# Tuning a minibinder against a putative HNH endonuclease

The target is a putative HNH endonuclease domain protein from Agricanvirus specialG. The starting binder, a 76-residue miniprotein, sits along a strand at the target's N-terminus and reaches over neighboring loops. All structures and binding outcomes here are computer predictions, not measurements.

Target sequence: MMINLNMFTTAWAPAPDCPDLFMVSSLGHLYSLRSNRIVAQNPMNGYLAHVTKVGGRAGVNVVLKTHLQVARAFIANPCGLPEVNHIDGNKFNPAWWNLEWTTHKGNMTHAIQTGLWSTRPLFSVTEFTEEQVRYITLNPDKLTDRQMGIKFNRHHATIQDYRRRYSPVFL

Starting binder: MKELAREIVKIMQKYDEENGIDYGDDPIQNGAEATVGEDAYIVIFNYKDGKISSVNIRPADEPLYEKYTLKDLGLA

Predicted complex (target, then binder):
Amino acid sequence: MMINLNMFTTAWAPAPDCPDLFMVSSLGHLYSLRSNRIVAQNPMNGYLAHVTKVGGRAGVNVVLKTHLQVARAFIANPCGLPEVNHIDGNKFNPAWWNLEWTTHKGNMTHAIQTGLWSTRPLFSVTEFTEEQVRYITLNPDKLTDRQMGIKFNRHHATIQDYRRRYSPVFL
Amino acid sequence: MKELAREIVKIMQKYDEENGIDYGDDPIQNGAEATVGEDAYIVIFNYKDGKISSVNIRPADEPLYEKYTLKDLGLA
Repeated sequence: MMINLNMFTTAWAPAPDCPDLFMVSSLGHLYSLRSNRIVAQNPMNGYLAHVTKVGGRAGVNVVLKTHLQVARAFIANPCGLPEVNHIDGNKFNPAWWNLEWTTHKGNMTHAIQTGLWSTRPLFSVTEFTEEQVRYITLNPDKLTDRQMGIKFNRHHATIQDYRRRYSPVFL
Repeated sequence: MKELAREIVKIMQKYDEENGIDYGDDPIQNGAEATVGEDAYIVIFNYKDGKISSVNIRPADEPLYEKYTLKDLGLA
């Protein structure tokens, strides 16, 4: 039996509910653009969330439910399904592979029989090859991060993360 | 499915051992797409105490995972 493993990578996108202030990863990290750090998440009604204040002193609290940010950023929802379900039932695992768009009842058997479910990623989630990493870092065609993202089916924030990690060290 | 999961876990254990990867003691997950001929699977490796403790696996075109512990696979 010949088996080929292609490991998944961490992808990044703006958190859809607060895109100017937060990035979300495909694994369920929340990164604050204001504080330049990954922020803590705590259970809120049984779901992992981060609460932040938007609009300064007179602002309002915004609750970022992590599984909703991940699913909205990374999982296609072509039928406009209303709920995000944790496939294994572990609500503390908001990684993209554990999430699905489904109906209000969350009945997996019904969703499968009717085709009313989605786990399809919006972007590629596998690691870049060494050749692809070289192309991204050398950028011989002088592409923008957005153009590079389109070429490789990644959000440009993922391209930015890879270029930061794999850029040549200047002498 | 069980035999496939066993072979996949063996491959990943060998990879982790050969590369000296330190996942720490906290529970974490890694994931991969496994291809066998024209068939593709989503595989999620669950780590405990720095070692794989179980795996979730599904065909790429199906939503339901099967879960196997190392004991289920005859590897513990």

The binder's first strand pairs with the backbone of target Asn4, Asn6 and Phe8, while its first helix covers the hydrophobic side chains of target Met1, Ile3, Leu5 and Met7. Every substitution is in the binder, and each variant is built on and compared with the baseline, the best design so far.

## The sheet and the target's N-terminal strand

Q29H replaces a first-strand glutamine that hydrogen-bonds to target Asn93 and Trp97 and rests against that tryptophan. This substitution within the binding region is predicted to disfavor binding. His29 touches Asn93 but makes neither hydrogen bond, probably because a rigid ring cannot place its polar atoms where the flexible amide does.

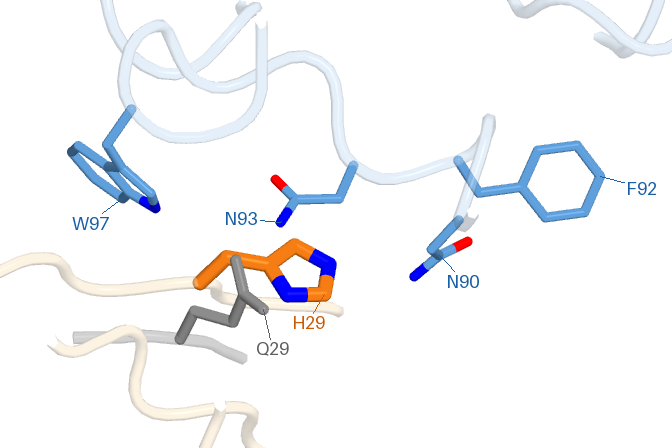
Q29H, with the old side chain in gray, the new one in orange, and target Asn90, Phe92, Asn93 and Trp97 in blue. Here and below, any dashes link polar atoms that lie close in one sampled model; the text counts only contacts that most of the models share.

I42F changes a second-strand isoleucine that lies against target Phe8. Basically, it pushes predicted binding far downward. The binder no longer has a reliable placement, so contacts cannot explain the loss, though the larger ring may simply not fit.

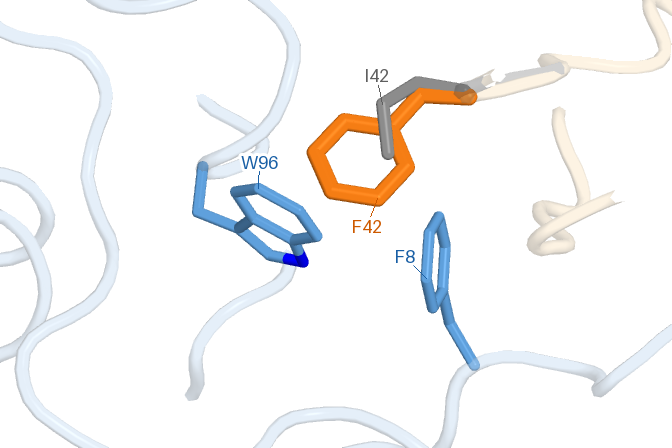
I42F laid onto the baseline pose, beside target Phe8 and Trp96.

E7M and A32M come together. Binder Glu7, on the helix, only grazes target Ile3, while Ala32, on the first strand, touches target Met7. The change seems to hurt badly in the prediction, leaving no trustworthy pose. A long methionine could crowd the paired strands, but neither substitution is tested alone.

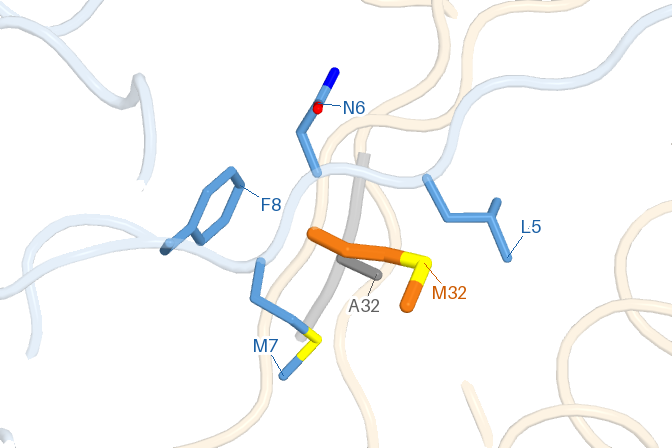
A32M with target Leu5, Asn6, Met7 and Phe8.

I8Q alters a helix residue that covers target Ile3 and Leu5, and its partner E33K alters a strand residue whose backbone bonds to target Asn6. The predicted result: a much worse binder. No dependable pose emerges. Polarity on a greasy patch, the reversed charge, or both could be responsible.

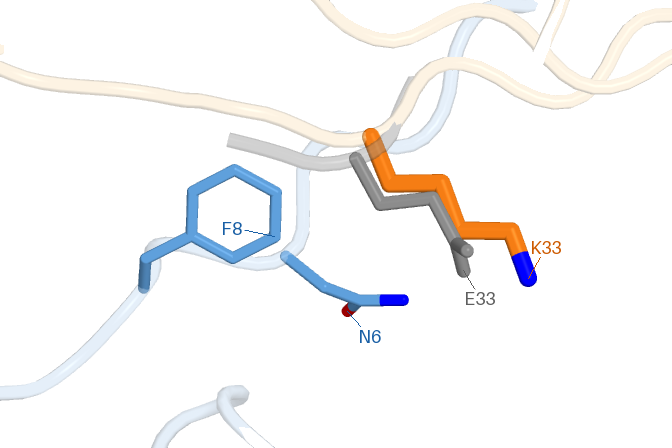
E33K laid onto the baseline pose, near target Asn6 and Phe8.

## The binder loop, helix and strand edge

M12H and L64R change a helix methionine touching target Met7 and a loop leucine with no consistent partner. Together they are predicted to favor binding, and both enter the baseline. His12 still meets Met7, while Arg64 forms a salt bridge with target Glu100 and leans on Met108 and Ile112. Binder Ala32 also reaches target Leu5, though Gln29 stops resting against target Trp97. The new charge pair is a plausible cause, but the two substitutions cannot be separated.

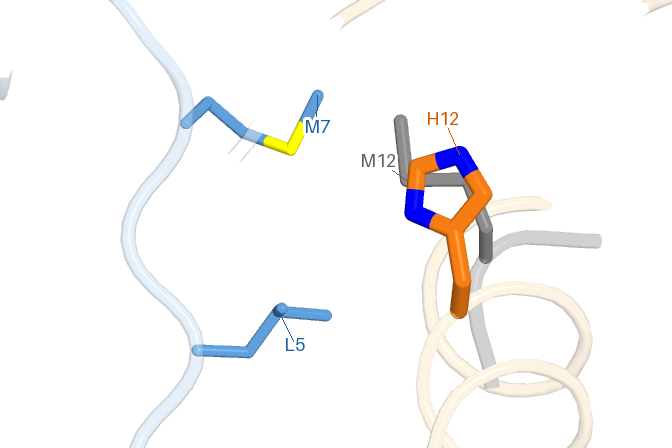
M12H beside target Leu5 and Met7.

E33N comes with P63Q. In this baseline, binder Glu33 pairs with target Asn6 and touches Thr126, and the loop's Pro63 sits against target Ile112 and Trp117. Basically, the pair pushes computed binding sharply downward. The binder shifts, with Asn33 keeping the backbone bond and meeting target Phe8. Gln63 hydrogen-bonds to target Glu100, and Arg64 leaves Ile112. Losing either the negative charge or proline's stiffness might unsettle the fit.

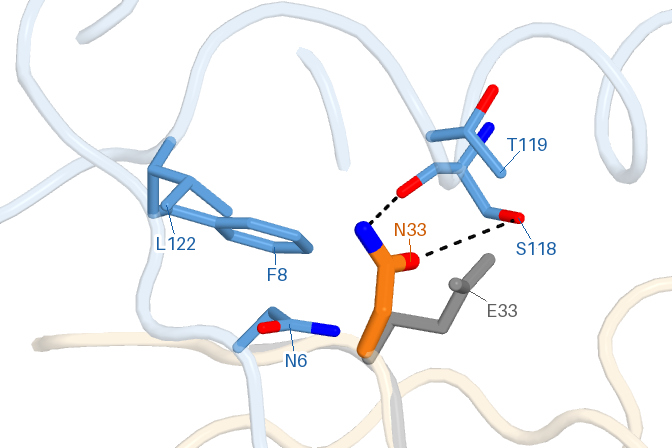
E33N with the old binder laid onto the new pose, near target Asn6, Phe8, Ser118, Thr119 and Leu122.

E33R changes only that glutamate, the neighbor of target Asn6 and Thr126. The change seems to hurt modelled binding severely. Arg33 keeps the backbone bond and touches target Phe8, but the pose moves, breaking Gln29's hydrogen bond to target Trp97 and loop contacts with target Trp117 and Ile112. The side chain evidently matters even where the backbone does the bonding, perhaps through its charge.

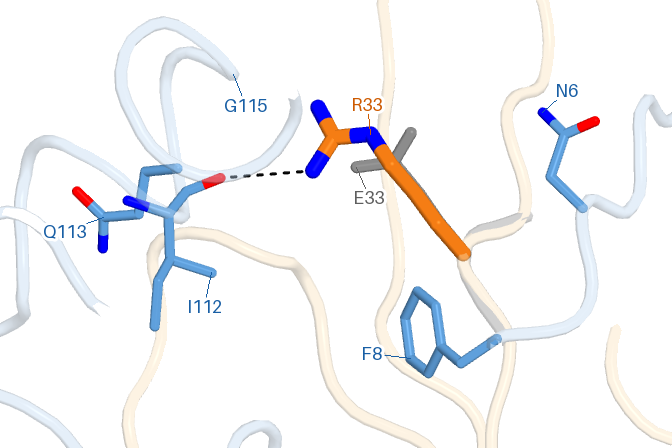
E33R with the old binder laid onto the new pose, near target Asn6, Phe8, Ile112 and Gln113.

E62K reverses the charge of a loop residue that just brushes target Trp117. The prediction: essentially no change in binding, so the baseline keeps Glu62. Lys62 is equally peripheral, which probably explains why its charge matters little.

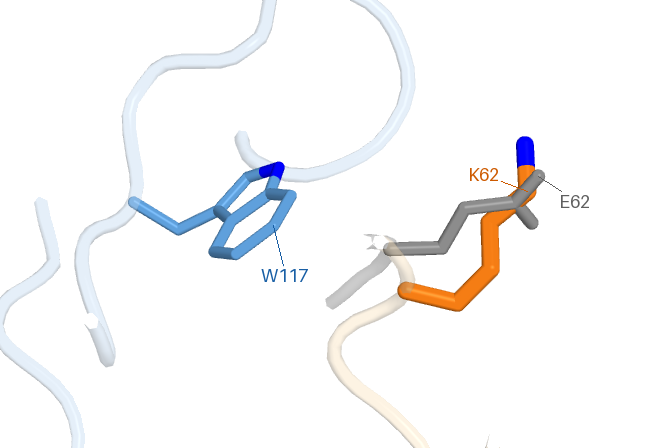
E62K next to target Trp117.

A32V enlarges the strand alanine that now touches target Leu5 and Met7. This substitution is predicted to favor binding, and it joins the baseline. Val32 contacts target Leu5, Asn6 and Met7. Valine's compact, branched side chain suits a strand and likely fills this space better, without the length of the methionine tried earlier.

The binder's helix also gains contacts with a target helix: Tyr15 meets target Val133, Glu18 forms a salt bridge with target Arg134, and Asn19 hydrogen-bonds to target Thr137.

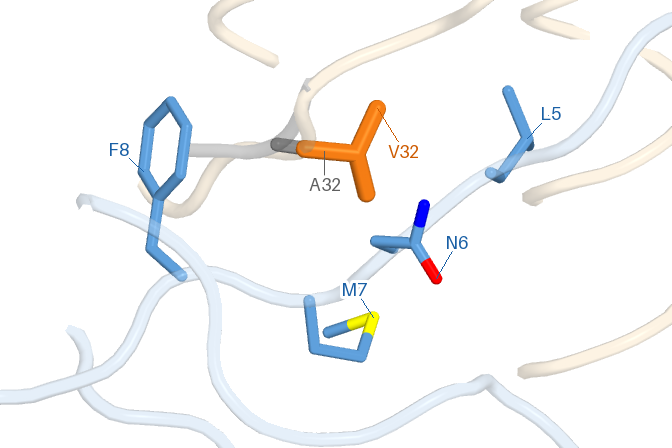
A32V with the old binder laid onto the new pose, beside target Leu5, Asn6, Met7 and Phe8.

Y65N replaces a loop tyrosine that rests on target Ile87 and hydrogen-bonds to the backbone of target Trp97. Basically, it pushes predicted binding downward. Asn65 still touches Ile87 but loses the bond, presumably for lack of reach. Binder Arg58 picks up a bond to that backbone, yet Arg64's salt bridge disappears, as do contacts with Phe170 and Leu171 in the target's tail.

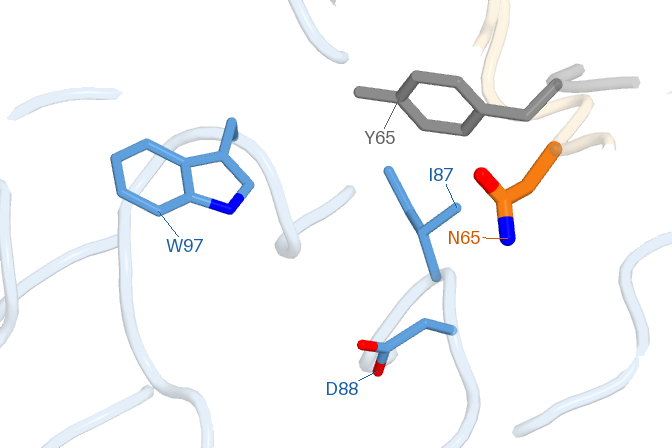
Y65N with target Ile87, Asp88 and Trp97.

G31L is paired with R64E. Binder Gly31, on the first strand, now only skims target Met7 and Phe8, while Arg64 bridges to target Glu100. The change seems to hurt greatly in the prediction, and the binder finds no convincing placement. Leucine may crowd the strand and Glu64 may repel Glu100, but their shares are unknown.

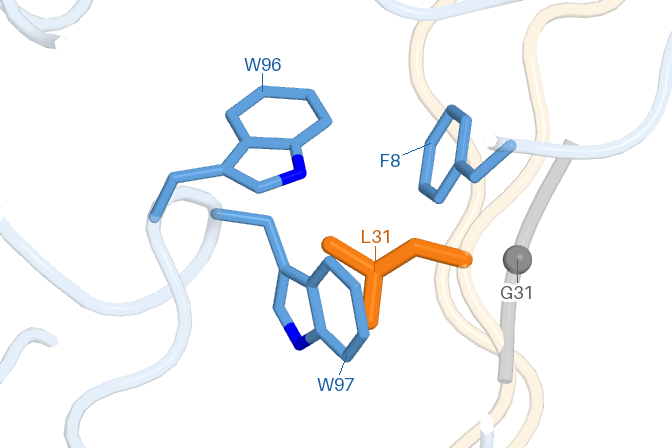
G31L laid onto the baseline pose, near target Phe8, Trp96 and Trp97.

## Along the first helix

I11T alters a helix isoleucine lying over target Ile3 and Leu5. With it, R58M alters a third-strand arginine at the fringe of target Trp96 and Thr119. The computed result: a far worse binder. There is no reliable pose to inspect. A smaller, polar threonine could weaken the hydrophobic face, though R58M may contribute too.

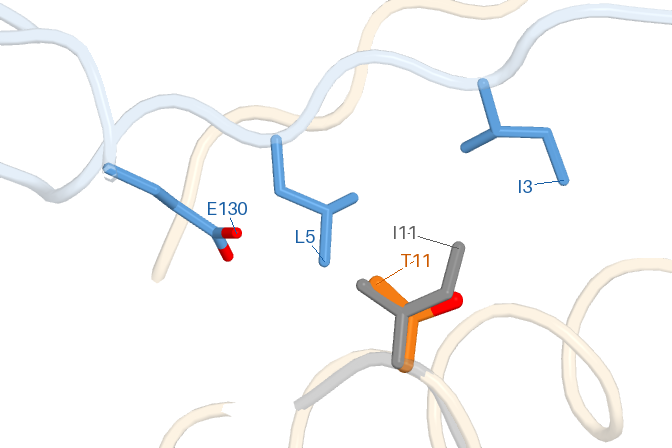
I11T laid onto the baseline pose, near target Ile3, Leu5 and Glu130.

N19D puts a charge on the helix residue that hydrogen-bonds to target Thr137. This substitution is predicted to strongly disfavor binding. Asp19 has no lasting partner, and the binder shifts. Tyr15 leaves target Glu130 and Val133, and Glu18 leaves target Arg134, while new bonds from Asn30 to target Asp88 and Asn93 do not compensate. Aspartate lacks the amide's hydrogen-bond donor, which may help hold the helices together.

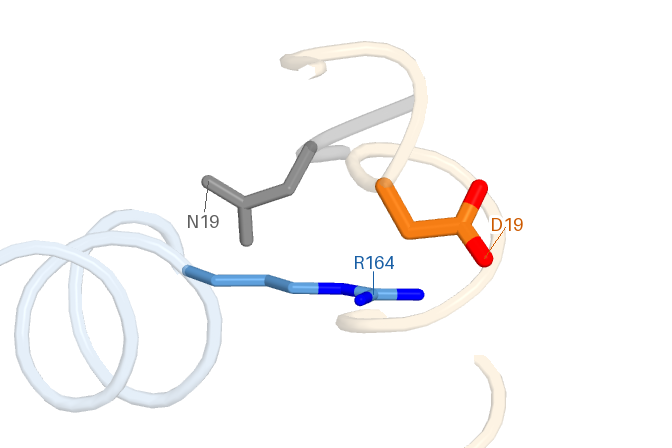
N19D with the old binder laid onto the new pose, shown with target Arg164.

E18Q and E33S remove two negative charges, one bridging to target Arg134 and one on the residue paired with target Asn6. Basically, they push expected binding steeply downward. In the shifted pose, Gln18 has no stable contact, and Tyr15 and Asn19 lose their hold on the target helix. Ser33 keeps its backbone bond and touches target Phe8, as asparagine and arginine do there. Either substitution could account for the drop.

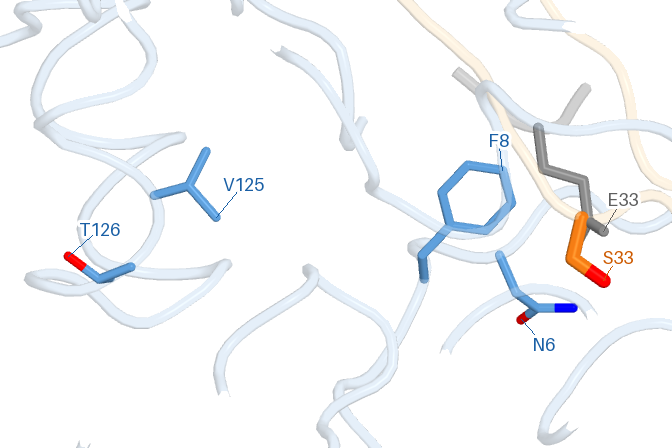
E33S with target Asn6, Phe8, Val125 and Thr126.

E7K flips the charge of the helix glutamate that grazes target Ile3. The change seems to do almost nothing to predicted binding and is not kept. Lys7 settles against Ile3 and Arg64 regains target Ile112, among other gains, while Tyr15 loses target Val133. The position probably lies too near the rim for its charge to matter much.

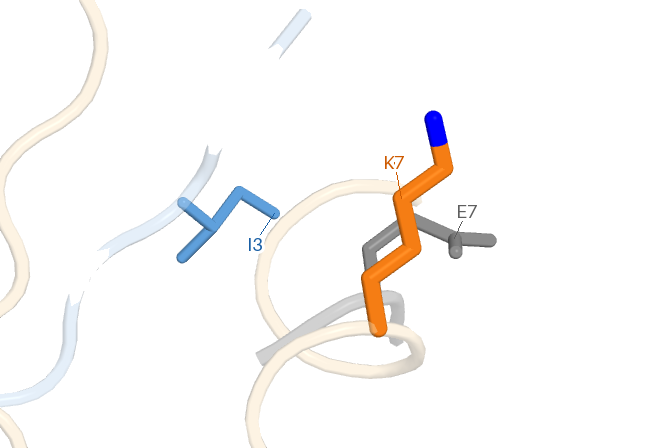
E7K beside target Ile3.

## The first strand and the target's tail

G31M adds a side chain where glycine lightly touches target Met7 and Phe8. This substitution is predicted to heavily disfavor binding. As in the variant containing leucine here, no credible pose results. Both outcomes suggest there is little room for bulk, and this one isolates the position.

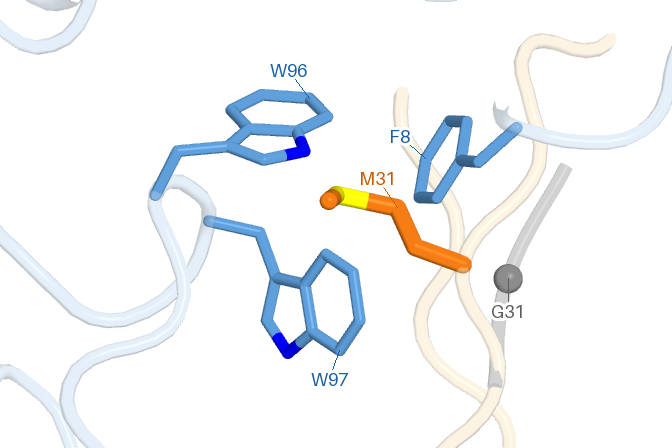
G31M laid onto the baseline pose, near target Phe8, Trp96 and Trp97.

Q29L replaces the glutamine bonded to target Asn93 and Trp97, which in this baseline also pairs with the backbone of target Val169 and touches Leu171. Basically, it pushes modelled binding far downward. Leu29 merely brushes target Met7 and Leu27, and the displaced binder loses contacts with target Val133, Arg134 and Thr137. Together with Q29H, this suggests a need for glutamine's particular hydrogen bonds.

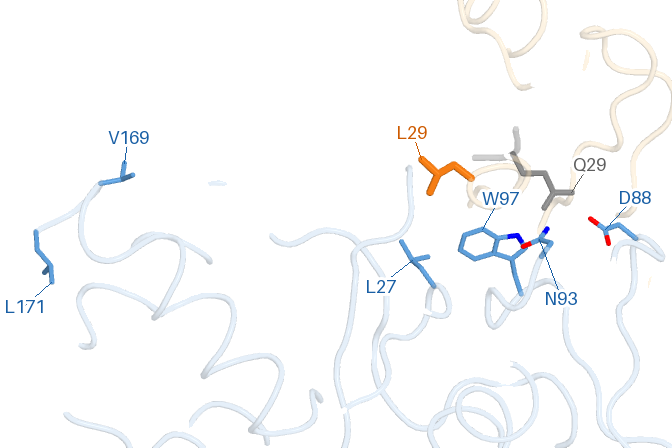
Q29L with target Leu27, Asp88, Asn93, Trp97, Val169 and Leu171.

I28F enlarges a strand isoleucine nestled against target Pro168 and Phe170. The change seems to hurt predicted binding badly. Phe28 meets target Tyr166 instead. Binder Pro27 and Gln29 lose their backbone bonds to target Leu171 and Val169, and Asn19 loses target Thr137. The ring probably keeps the tail from lying flush with the strand.

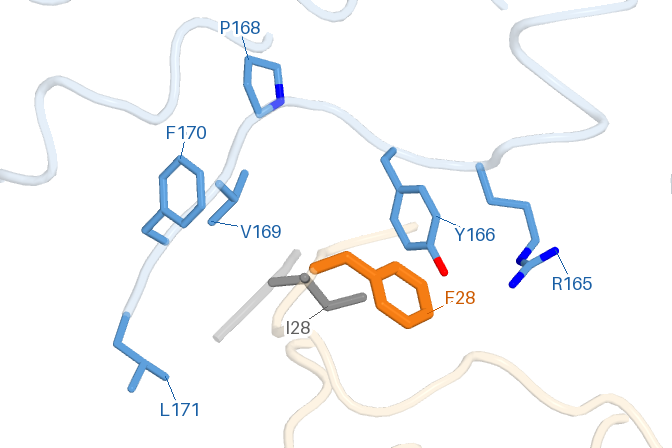
I28F with target Tyr166, Pro168, Val169, Phe170 and Leu171.

## The interface as a whole

The best design carries M12H, L64R and A32V, and it is predicted to bind far better than the start, with a confidently modelled interface.

Final binder: MKELAREIVKIHQKYDEENGIDYGDDPIQNGVEATVGEDAYIVIFNYKDGKISSVNIRPADEPRYEKYTLKDLGLA

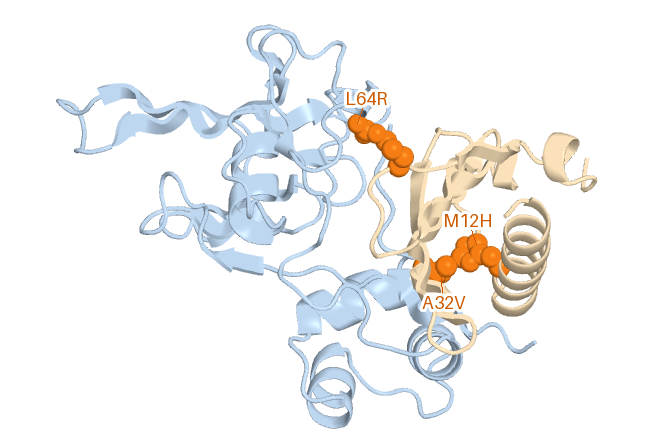
The final complex, with the target in pale blue, the binder in pale orange, and side chains that differ from the start as orange spheres.

The predictions favor a binder that pairs with the target's N-terminal strand through the backbone at positions 33 and 35, and covers its greasy side chains with Leu4, Ile8, Ile11, Val36 and a small branched residue at 32. His12 and Tyr15 extend that cover over target Met7. Shape looks tightly constrained in the sheet, where glycine is favored at 31 and isoleucine over phenylalanine at 28 and 42.

Around this core, the models favor specific polar partners: Gln29 for target Asn93 and Trp97, Asn19 for target Thr137, and Tyr65 for the target's Trp97 backbone. Arg64 and Glu18 complement target Glu100 and Arg134, although their evidence comes only from paired substitutions. Every variant that replaces Glu33 fares much worse, for reasons the contacts leave unclear.

Charge reversal appears tolerated at binder positions 7 and 62. What the predictions argue against is adding bulky side chains to the sheet's contact face, removing well-placed hydrogen bonds and, less certainly, making the helix's hydrophobic residues at 8 and 11 polar.